# Substitutions in an antibody Fv against a Nocardioides PqqD family protein

The target is a small PqqD family protein from Nocardioides. Its site spans strands bearing aromatic and aliphatic side chains, the acidic loops beside them, and a neighbouring helix.

Target sequence: MSWETGVIQRQPGVVEAPFDEVLVVLNEDLDYLGLDEVGQRIWEILDEPRTLDAVVGTLLDEYDVERADCERDVTAFLDALAEHKLVARA

Starting Fv: VH: EVQLVQSGAEVKKPGESLRISCKGSGYIFTSSAIEWVRQMPGKGLEWMGDIIVYNSKTNYSPSFQGHVTISADKSISTAYLQWSSLKASDTAMYYCARGLHGIPGSFAYWGQGTLVTVSS VL: DIVMTQTPLSLPVTPGEPASISCKSSQSLTIAPGVGPFLTWYLQKPGQSPQLLIYWASYRASGVPDRFSGSGSGTDFTLKISRVEAEDVGVYYCQNSRRGLITFGQGTKLEIK

Binder residues carry H: or L: for the heavy or light chain, target residues have no prefix, and numbering is sequential along each chain. All structures and binding outcomes here are computed predictions, not measurements.

In the starting model, CDR-H3 and CDR-L2 cover the strand surface around Phe19 and Val24. CDR-L1 forms backbone hydrogen bonds with Gly34 and Asp36 and reaches the helix, while CDR-H2 sits by Asp29 and Leu30. This design is the first incumbent, the running best from which each mutant is made and against which it is judged.

## L:P33G

L:P33G, in CDR-L1, gives a large predicted loss. The proline rests against Asp73 on the helix, whereas the glycine mutant cannot be placed reliably on the target. Glycine may make the loop too flexible, though there are no new contacts to check that against.

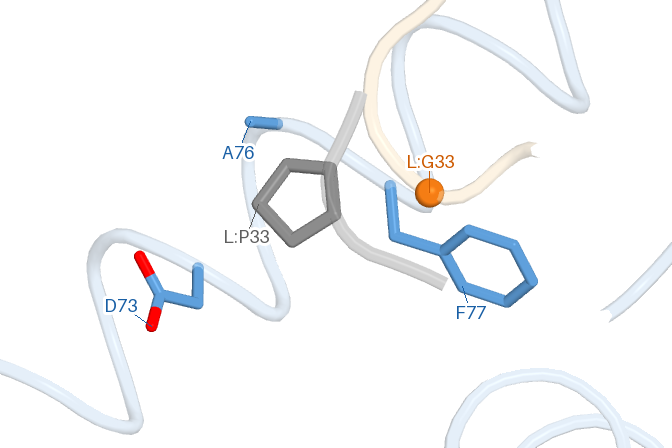
L:P33G beside Asp73, Ala76 and Phe77, with the old side chain in gray, the new in orange and target residues in blue. Dashes in these pictures mark polar contacts in a single prediction; a bond that most other predictions lack is treated as absent in the text.

## H:H101P

With H:H101P in CDR-H3, computed binding goes down sharply, and the starting design stays. The histidine lies against Phe19, but the mutant has no dependable binding geometry. Proline restricts the backbone and removes its amide hydrogen, which could distort this loop.

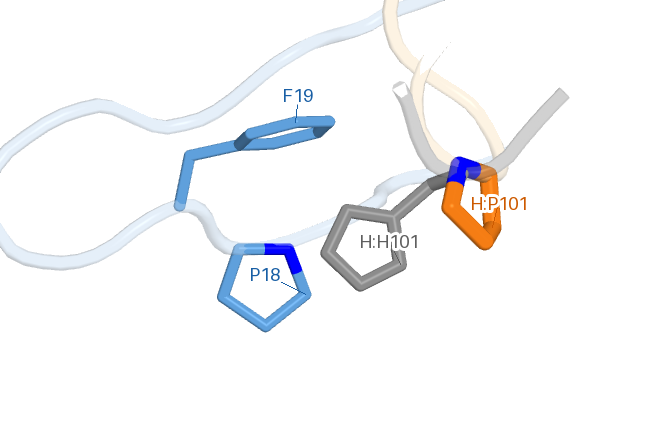
H:H101P, laid onto the earlier design's pose, near Pro18 and Phe19.

## H:S31D

H:S31D brings a predicted gain and becomes the incumbent. Neither serine nor aspartate at this CDR-H1 position touches the target consistently, so the contacts do not explain the result.

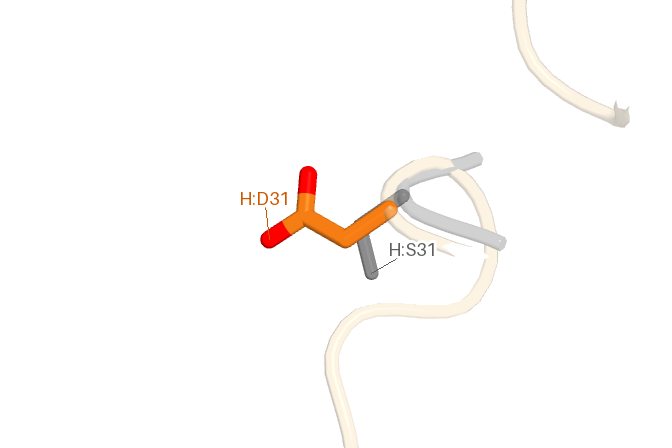
H:S31D, with no target residue close enough to draw.

## H:H101A

Computed binding holds steady with H:H101A, which is not kept. Alanine meets Phe19 as histidine does. The imidazole therefore seems dispensable, and the loss with proline more likely reflects its effect on the backbone.

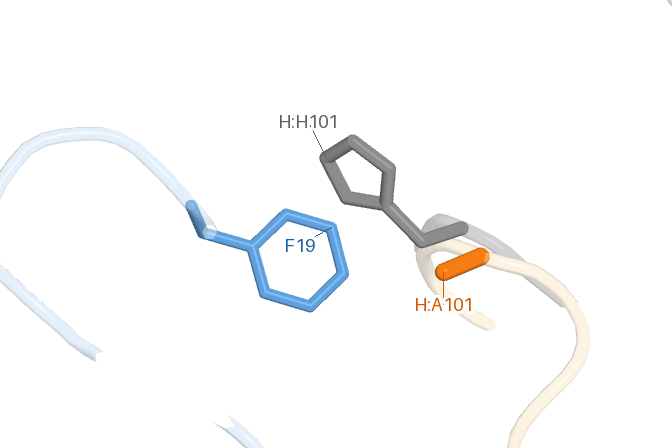
H:H101A next to Phe19.

## L:W56F and L:G100K

Together, L:W56F and L:G100K produce a large predicted gain, and both are carried forward. In CDR-L2, tryptophan covers Phe19, Val22, Val24 and Gly34; the smaller phenylalanine trades Phe19 for Tyr32 and keeps the rest. In CDR-L3, lysine grazes Asp31 where glycine has no stable contact. H:Ile103 also picks up Leu26, a contact that comes and goes between models.

A better-fitting ring and a positive charge near an acidic residue are both plausible causes, but neither substitution is tested alone.

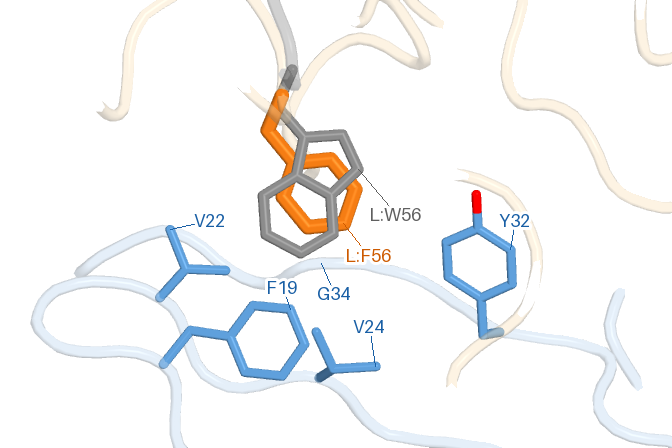
L:W56F among Phe19, Val22, Val24, Tyr32 and Gly34.

## H:K57R

H:K57R leaves computed binding about level, so the incumbent stands. In this background the CDR-H2 lysine only brushes Asp29, while arginine forms a salt bridge with it. The backbone hydrogen bond from H:Pro104 to Tyr32 disappears, perhaps offsetting any benefit.

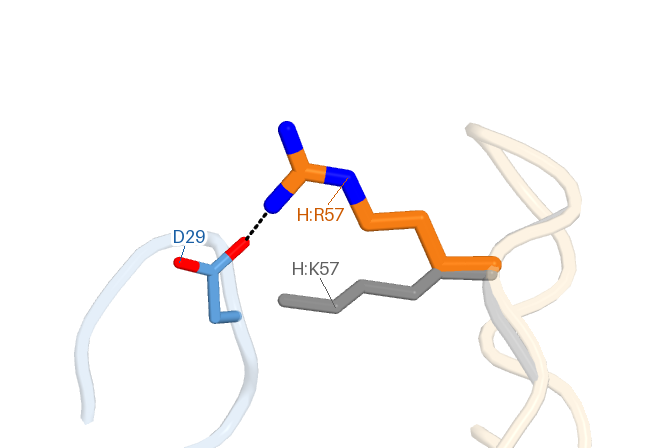
H:K57R beside Asp29.

## L:Y59H

There is no clear predicted gain or loss from L:Y59H, and tyrosine stays. This CDR-L2 ring lies against Glu21 and Val22, and histidine retains only Val22. The mutant also sheds the H:Ile103 contact with Leu26 and the H:Pro104 bond to Tyr32, apparently at little cost.

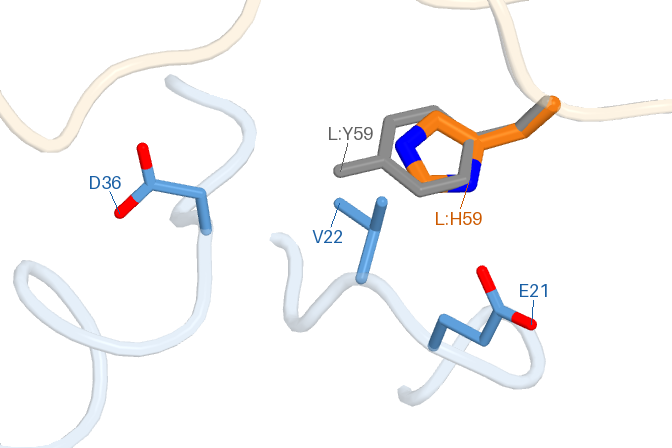
L:Y59H with Glu21, Val22 and Asp36.

## H:Y54L

H:Y54L, in CDR-H2, makes little difference to computed binding and is set aside. The incumbent's tyrosine skims Glu28, and leucine finds no lasting partner, suggesting a peripheral position.

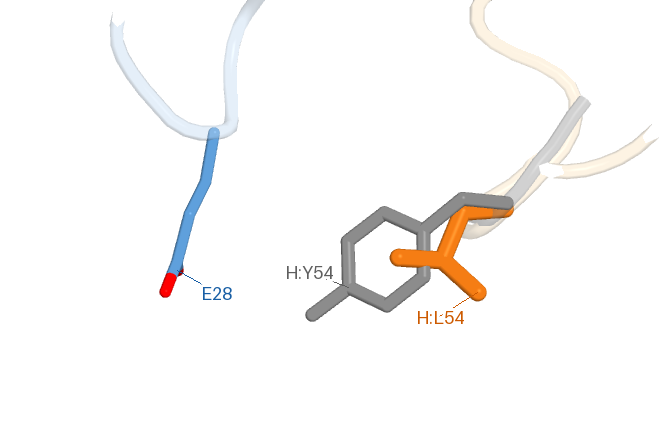
H:Y54L near Glu28.

## H:K57A

Computed binding is essentially unchanged by H:K57A, and lysine remains. Alanine gives up the light touch on Asp29. Since arginine and alanine fare alike, charge pairing here seems to contribute little.

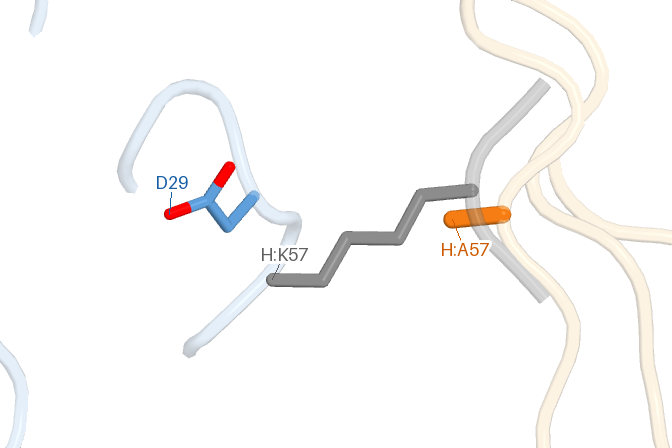
H:K57A near Asp29.

## L:G36L

Computed binding goes up with L:G36L, making this mutant the incumbent. The CDR-L1 glycine offers a backbone-to-backbone hydrogen bond with Gly34. Leucine preserves it and adds packing against Val22, Gly34, Leu35 and Asp36, while nearby L:Pro33 gains contact with Ala76. The likely benefit is that a nonpolar side chain buries more of the strand surface without disturbing the backbone pairing.

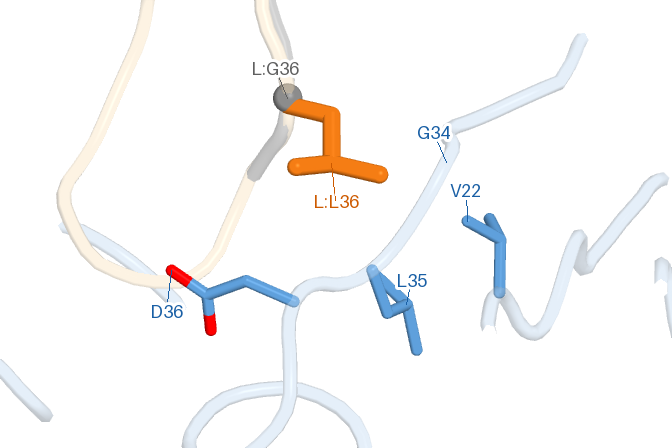
L:G36L among Val22, Gly34, Leu35 and Asp36.

## H:A33V

H:A33V is predicted to be neutral and is not retained. Alanine and valine at this CDR-H1 position both just reach Leu30. Elsewhere, L:Arg99 settles against Asp31 and L:Lys100 forms a salt bridge with it, while the H:Pro104 bond to Tyr32 is lost.

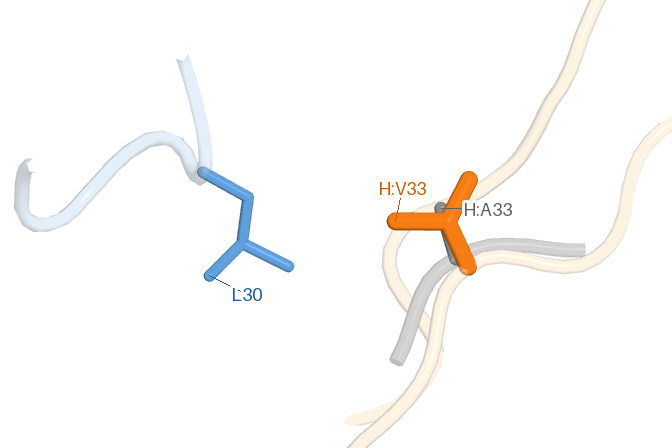
H:A33V beside Leu30.

## H:G102D

With H:G102D, computed binding scarcely moves, and the incumbent holds. The CDR-H3 glycine grazes Leu30, and aspartate brushes both Leu26 and Leu30, neither of which complements its charge. L:Arg99 gains packing with Leu30, and L:Lys100 pairs with Asp31. These may balance the contacts lost between H:Ile103 and Leu26, H:Pro104 and Tyr32, and L:Pro33 and Ala76.

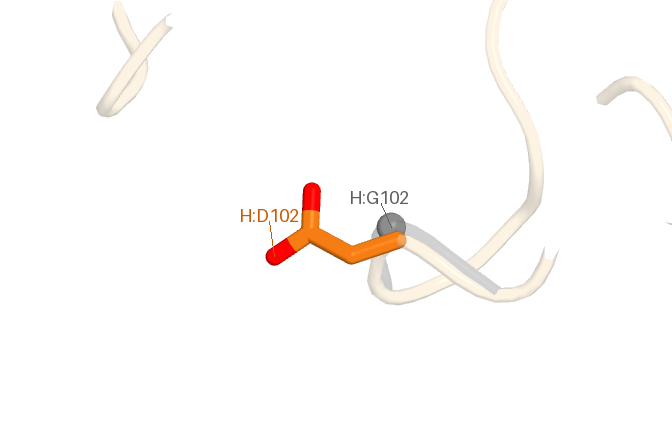
H:G102D, with no target residue within drawing distance.

## H:I52V and L:Y59V

Combining H:I52V with L:Y59V yields no appreciable predicted change, and neither is kept. In CDR-H2, valine holds Leu30 but loses isoleucine's contact with Asp29, which now hydrogen-bonds to H:Asn55. In CDR-L2, tyrosine's packing against Val22 dwindles to a slight touch, and elsewhere L:Pro33 loses Ala76. The smaller side chains seem tolerated, at least as a pair.

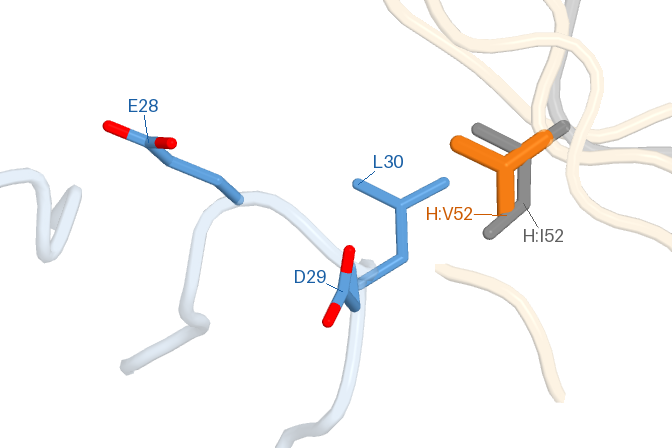
H:I52V with Glu28, Asp29 and Leu30.

## H:I103G

H:I103G leaves computed binding about where it is, so isoleucine stays. Its side chain nestles among Phe19, Val24, Leu26 and Tyr32, whereas glycine merely skims Leu26 and Leu30. Framework residue L:Tyr55 also loses Phe19. However, H:His101 now meets Val24 and Tyr32, and L:Arg99 meets Asp31, so neighbours may be compensating for the missing side chain.

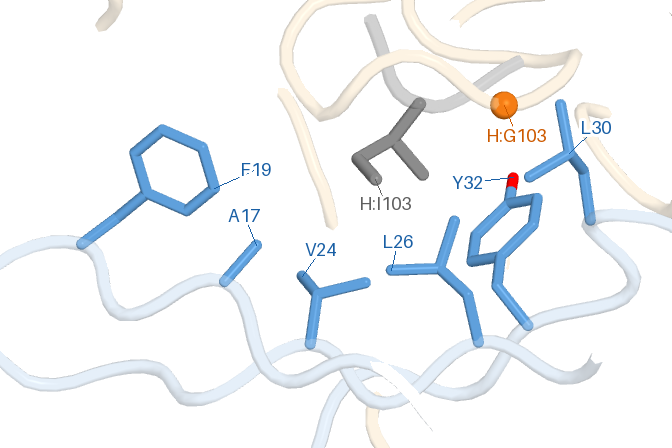
H:I103G among Ala17, Phe19, Val24, Leu26, Leu30 and Tyr32.

## L:P33R

Neither a predicted gain nor a loss follows from L:P33R, and proline is retained. It contacts Asp73 and Ala76, while arginine only brushes Asp73 and Phe77, leaving L:Ala32 to take over Ala76. Proline itself thus appears unnecessary, which fits the idea that glycine's flexibility causes the earlier loss.

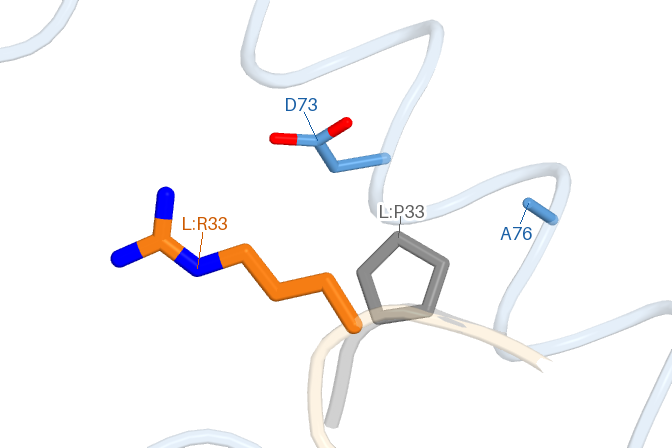
L:P33R beside Asp73 and Ala76.

## The design with H:S31D, L:G36L, L:W56F and L:G100K

The best design overall carries these four substitutions. It shows a large predicted gain over the start, and its interface is modelled with confidence.

Final Fv: VH: EVQLVQSGAEVKKPGESLRISCKGSGYIFTDSAIEWVRQMPGKGLEWMGDIIVYNSKTNYSPSFQGHVTISADKSISTAYLQWSSLKASDTAMYYCARGLHGIPGSFAYWGQGTLVTVSS VL: DIVMTQTPLSLPVTPGEPASISCKSSQSLTIAPGVLPFLTWYLQKPGQSPQLLIYFASYRASGVPDRFSGSGSGTDFTLKISRVEAEDVGVYYCQNSRRKLITFGQGTKLEIK

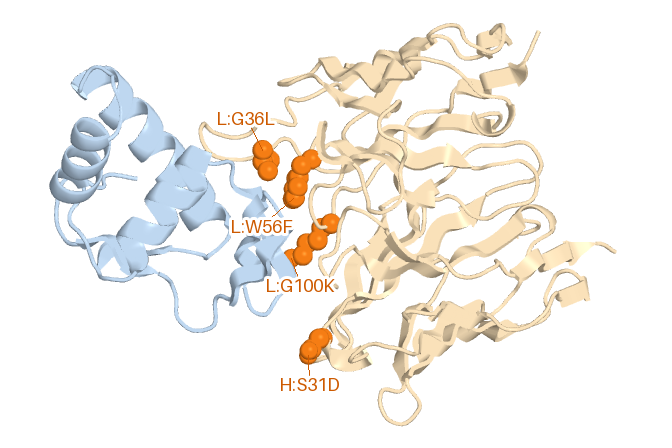
The whole final complex, with the target in pale blue, the binder in pale orange and side chains that differ from the start as orange spheres.

The predictions favor a binder that covers the target's hydrophobic strands while pairing with its backbone. CDR-L1 does both: L:Gly34 and L:Leu36 hydrogen-bond to Asp36 and Gly34 respectively, and the leucine adds packing that glycine cannot. Nonpolar L:Val35 and L:Phe38 cover Leu33, and L:Ile31 and L:Pro33 meet the helix.

L:Phe56 sits centrally, reaching Phe19, Val22, Val24, Tyr32 and Gly34 in the final model. That compact aromatic is favored in combination with L:Lys100 near Asp31, and H:Asp31 is favored for reasons the contacts do not reveal. CDR-H3 supplies further, mostly nonpolar cover from Phe19 to Tyr32, though it tolerates a smaller residue in place of either H:His101 or H:Ile103.

At the rim, the substitutions tried in CDR-H2 and at L:Tyr59 leave computed binding much the same, even when they add a salt bridge. The choices to avoid are glycine at L:33 and proline at H:101, both of which probably upset the backbone of a contacting loop.